# Mutating a minibinder against a phage head-tail joining protein

The target is a phage head-tail joining protein from Rhodobacterales.

Target sequence: MRIAARDRKIILLQAVTEENEAGEVIPASWEIYARPWAAYQPVSDGERLRAAAVEQKADARFQVLWMPRLAAVNGAFRLRFDGGDWRITGVKEIGFREGLEITAWRLGKGAS

Starting binder sequence: PSDEEILRAFLRANRRHMPDSLIRRFVARARERGIDIVLAAKYARAFYLESDEEIDRFLASVLEEQRRRQ

All structures and binding outcomes here are computed predictions, not measurements.

## Helix 3 and the loop around binder position 16

Problem: What does alanine in place of Arg45, in the binder's helix 3, do?

Solution: Computed binding goes up, and this variant becomes the parent sequence, the base for subsequent mutations. Arginine lies against target Leu65, whereas alanine only grazes target Trp37. Binder Phe47 and Glu54 gain contact with target Arg35, so the shorter side chain may let the binder settle differently.

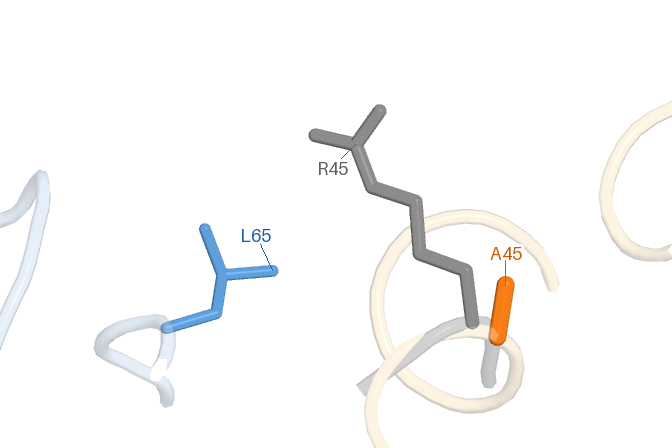
Alanine (orange) in place of Arg45 (gray), with target Leu65 (blue). Only one of the repeated predictions is pictured each time, with dashes for its possible hydrogen bonds; the text goes by what most predictions agree on, which may be fewer bonds.

Problem: How does valine in place of neighboring Ala46 fare?

Solution: It is predicted to be very damaging. Like alanine, valine forms a backbone hydrogen bond with target Trp37 and touches target Leu65, but binder Tyr48 loses its hold on target Ile10. The branched side chain may displace the adjoining loop.

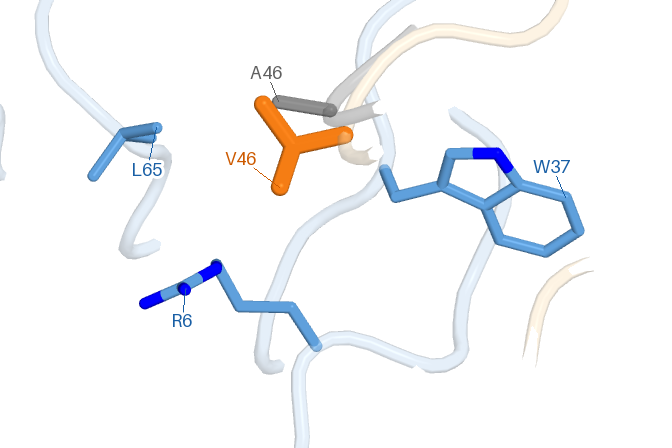
Valine in place of Ala46, with target Arg6, Trp37 and Leu65.

Problem: What happens with isoleucine in place of the loop residue Arg16?

Solution: Computed binding goes down sharply. Arginine hydrogen-bonds to the backbone of target Arg6 and rests on target Trp37. The variant cannot be placed reliably, so its contacts are unknown.

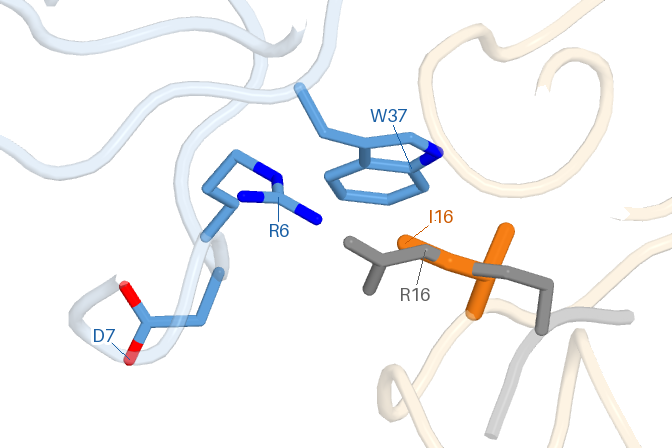
Isoleucine in place of Arg16, with target Arg6, Asp7 and Trp37.

Problem: And tyrosine in place of Arg16?

Solution: This mutation is predicted to be tolerated, without gain, so arginine stays. The bond to target Arg6 disappears, but contact with target Trp37 survives. A flat group against that ring, which arginine and tyrosine offer and isoleucine lacks, may matter more than the bond.

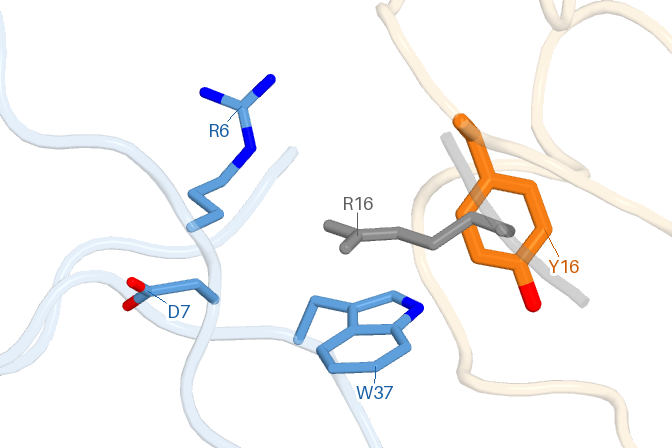
Tyrosine in place of Arg16, with target Arg6, Asp7 and Trp37.

Problem: Back in helix 3, what does isoleucine in place of Ala46 do?

Solution: The variant is inferior by the score. Contacts with target Trp37 and Leu65 persist, but binder Glu65 loses a salt bridge to target Arg97. Size alone cannot explain this, since the smaller valine does more harm.

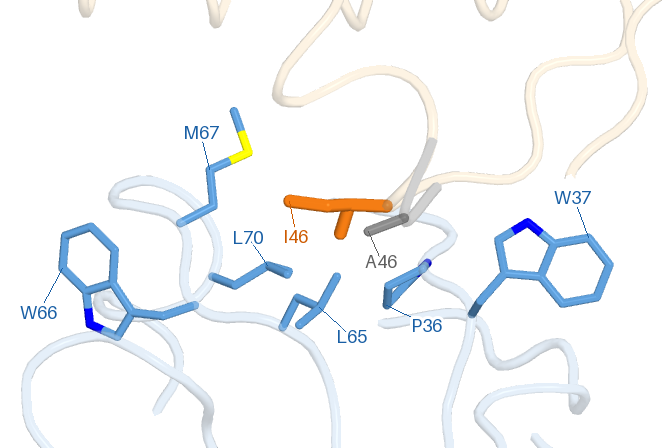
Isoleucine in place of Ala46, with target residues including Trp37 and Leu65.

## Helix 4 and the loop before it

Problem: What follows from isoleucine in place of Glu54, in helix 4?

Solution: The mutation is predicted to be severely harmful. Glutamate forms a salt bridge with target Arg35, which an uncharged side chain cannot do. That loss is a plausible cause, though the variant has no dependable modelled position.

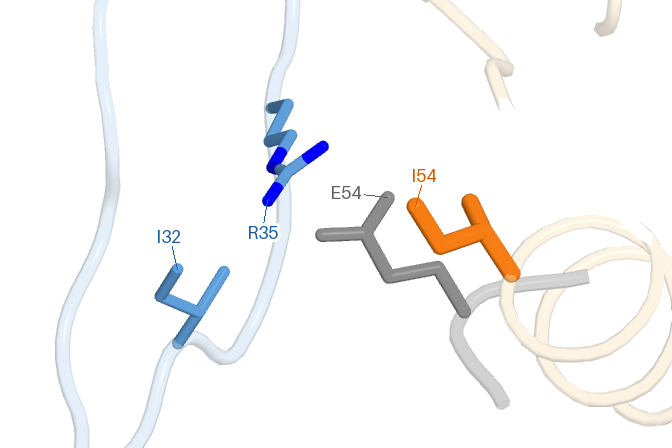
Isoleucine in place of Glu54, with target Ile32 and Arg35.

Problem: How does the loop respond to glutamate in place of Tyr48?

Solution: Computed binding is about level, and the parent sequence stands. Tyrosine spreads over target Lys9, Ile10, Arg35, Pro36 and Trp37. Glutamate lets go of Ile10 and Pro36, keeps the backbone hydrogen bond with Arg35, and adds salt bridges to Lys9 and Arg35. Charge pairing appears to offset the lost packing.

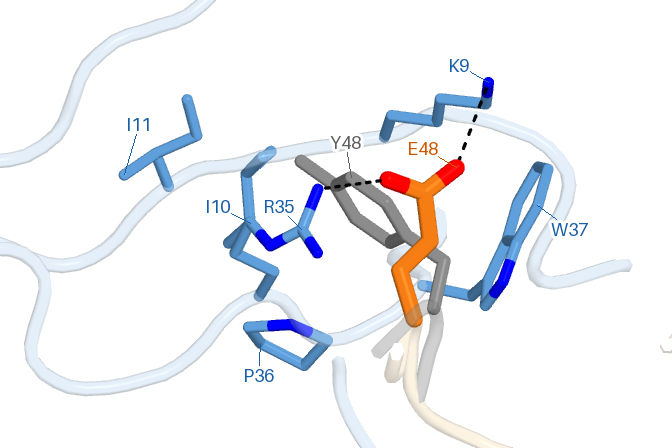
Glutamate in place of Tyr48, with target residues including Lys9, Arg35 and Trp37.

Problem: What is the effect of asparagine in place of Phe58, in helix 4?

Solution: It is predicted to be advantageous and joins the parent sequence. Phenylalanine presses on target Met67, which asparagine hardly reaches. Meanwhile, binder Lys42 and Tyr43 meet target Leu65, and Tyr43 gains a hydrogen bond to the backbone of target Trp66. Removing the ring may let helix 3 sit more favorably.

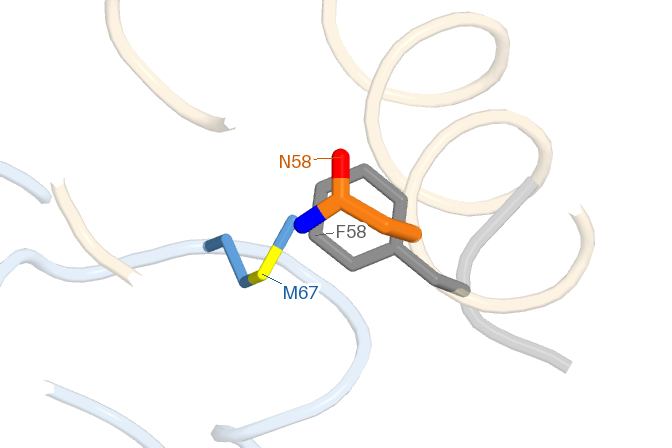
Asparagine in place of Phe58, with target Met67.

## Helix 3 and the loop after it

Problem: How does leucine in place of Tyr43, in helix 3, compare?

Solution: It is far inferior by the score. Tyrosine touches target Leu65 and Met67 and hydrogen-bonds to the backbone of target Trp66. Leucine has neither a ring nor a side-chain donor, a likely explanation, although no trustworthy arrangement of the complex emerges.

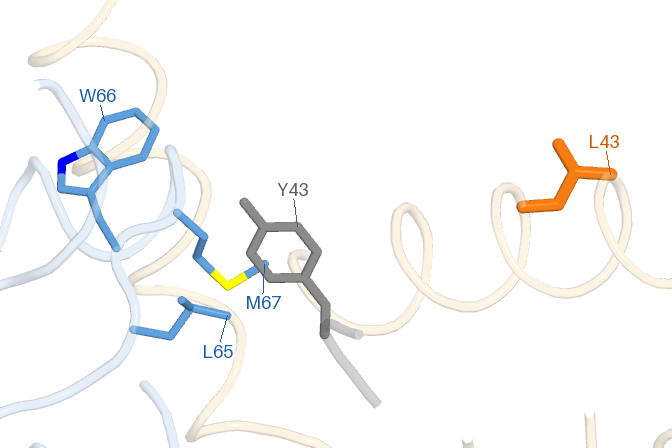
Leucine in place of Tyr43, overlaid on the earlier design's pose, with target Leu65, Trp66 and Met67.

Problem: What about serine in place of Ala46?

Solution: Computed binding goes down. Serine retains alanine's contacts with target Trp37 and Leu65, but the backbone of binder Phe47 loses its hydrogen bond to Trp37. A polar hydroxyl may suit these nonpolar surroundings poorly.

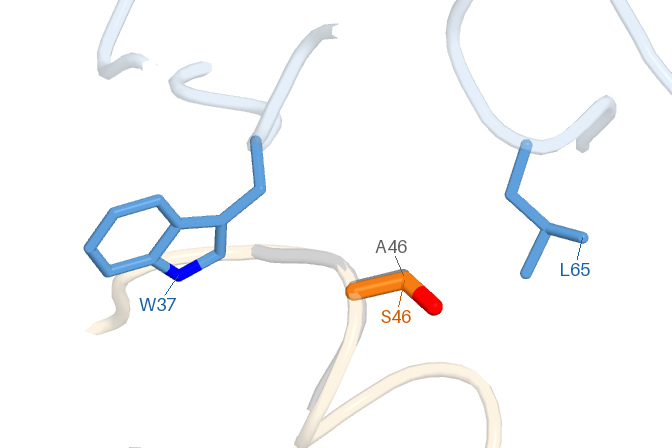
Serine in place of Ala46, with target Trp37 and Leu65.

Problem: What comes of tryptophan in place of Tyr43 together with aspartate in place of Tyr48?

Solution: The pair is predicted to be harmful. Tryptophan keeps tyrosine's contacts and adds packing against target Trp66 and Pro68. Aspartate forms salt bridges with target Lys9 and Arg35 but gives up target Ile10, Pro36 and Trp37. This trial cannot assign the decline to either mutation.

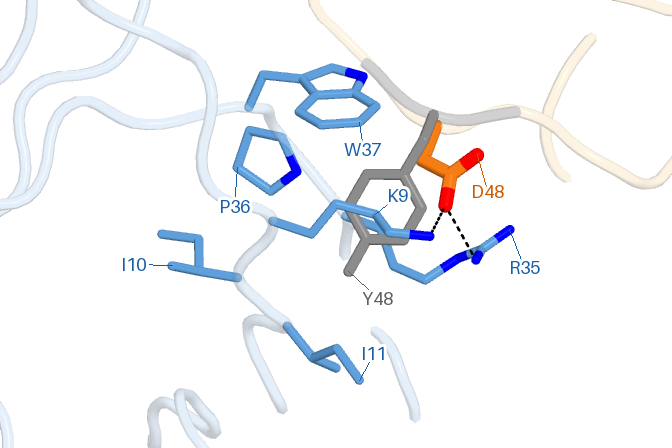
Aspartate in place of Tyr48, with target residues including Lys9, Ile10 and Arg35.

Problem: What about tyrosine in place of Phe26, in helix 2, with glutamate in place of Tyr48?

Solution: The combination is superior by the score, and both mutations enter the parent sequence. Neither ring at position 26 makes lasting contact with the target, while glutamate again trades broad packing for salt bridges to target Lys9 and Arg35. Glutamate alone is neutral in an earlier parent sequence and Tyr26 is never tried alone, so the source of the gain is unresolved.

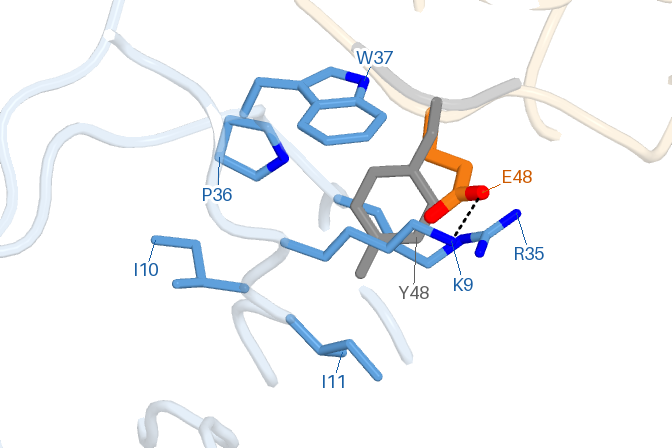
Glutamate in place of Tyr48, with target residues including Lys9, Arg35 and Pro36.

Problem: What does alanine in place of the loop residue Phe47 do?

Solution: It is predicted to be damaging. Phenylalanine spans a nonpolar patch of target Ala34, Pro36, Met67 and Leu70, while alanine reaches only Pro36 and Met67, probably leaving the patch underfilled. Binder Tyr43 also loses its hydrogen bond to target Trp66.

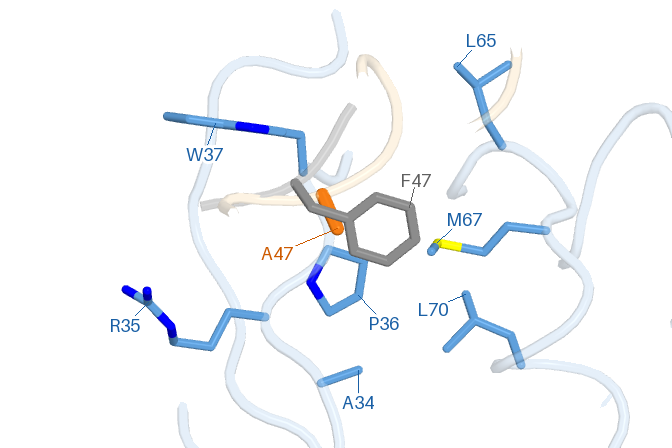
Alanine in place of Phe47, with target residues including Ala34, Pro36, Met67 and Leu70.

## Helix 4 and the contacting loops

Problem: How does aspartate in place of Ser61, in helix 4, fare?

Solution: Computed binding goes down. Both residues touch target Met67 and hydrogen-bond to the backbone of target Arg69. Aspartate adds packing against target Pro68 and Arg69, while binder Glu65 leaves Pro68. These contacts do not clearly explain the decline.

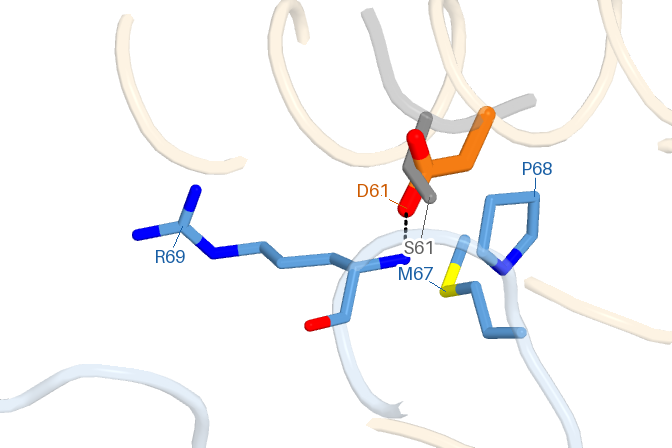
Aspartate in place of Ser61, with target Met67, Pro68 and Arg69.

Problem: What changes with tyrosine in place of Phe47?

Solution: The mutation is predicted to be harmless but no better, and is not kept. The ring still covers target Pro36, Met67 and Leu70, though not Ala34. It gains a hydrogen bond to the backbone of target Leu65 as binder Tyr43 loses its bond to target Trp66, changes that may cancel.

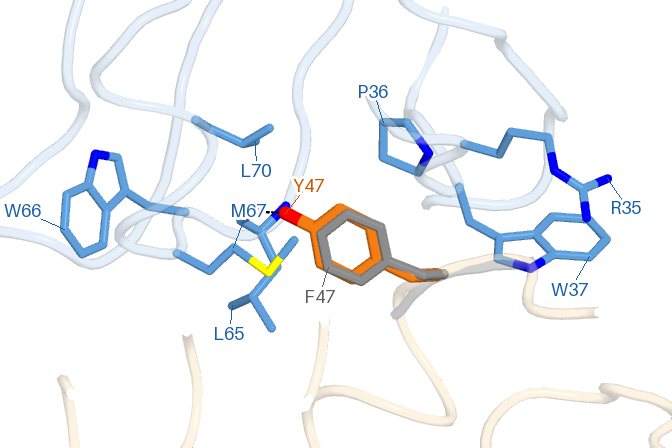
Tyrosine in place of Phe47, with target residues including Pro36, Leu65, Met67 and Leu70.

Problem: What results from glutamate in place of Arg16 plus leucine in place of Phe47?

Solution: Computed binding goes down steeply. Glutamate loses arginine's contacts with target Arg6 and Trp37. Leucine keeps target Pro36, Met67 and Leu70 but misses Ala34, and binder Ser61 parts from target Met67 and Arg69. Either mutation, or both, could be responsible.

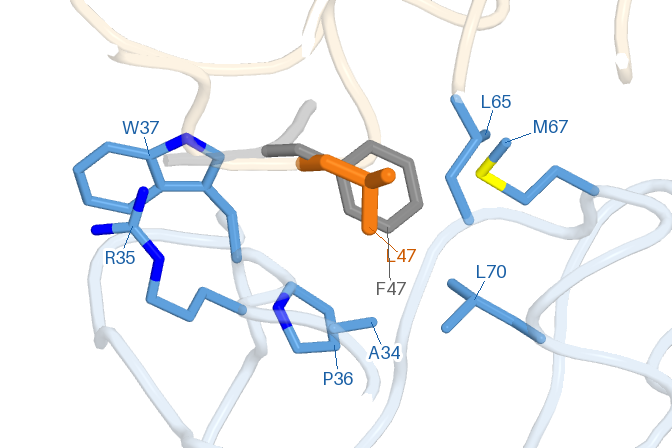
Leucine in place of Phe47, with target residues including Ala34, Pro36, Met67 and Leu70.

## The whole interface

The best design overall is far superior to the start by the score. It carries tyrosine in place of Phe26, alanine in place of Arg45, glutamate in place of Tyr48 and asparagine in place of Phe58.

Final binder sequence: PSDEEILRAFLRANRRHMPDSLIRRYVARARERGIDIVLAAKYAAAFELESDEEIDRNLASVLEEQRRRQ

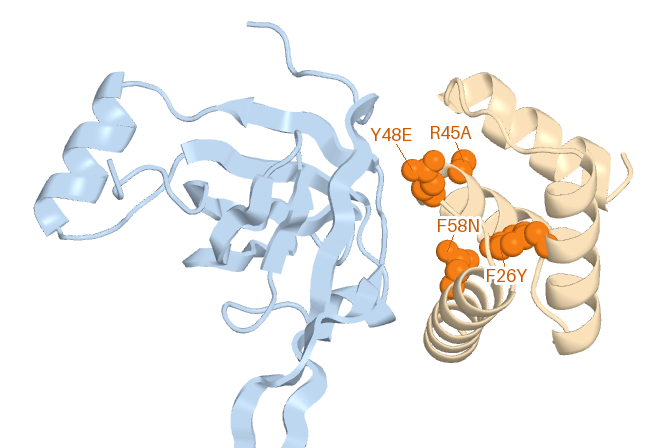
The final complex, with the target pale blue, the binder pale orange and side chains that differ from the start as orange spheres.

The predictions favor aromatic side chains on the target's nonpolar surface around Met67: tyrosine at binder position 43, and phenylalanine or tyrosine at 47. Between them, position 46 pairs its backbone with target Trp37 and does best as alanine. Position 16 suits arginine or tyrosine against that same tryptophan.

Facing target Arg35, the predictions favor glutamate at binder position 54, while 48 accepts either tyrosine's packing or glutamate's salt bridges, the latter accompanied by Tyr26 in the best design. Alanine at 45 and asparagine at 58 are preferred to the larger originals, despite touching the target less.

In the binder, the predictions argue against branched or polar replacements for Ala46, isoleucine at 16 or 54, leucine at 43, alanine at 47 and aspartate at 61. They also disfavor Trp43 combined with Asp48, and Glu16 combined with Leu47.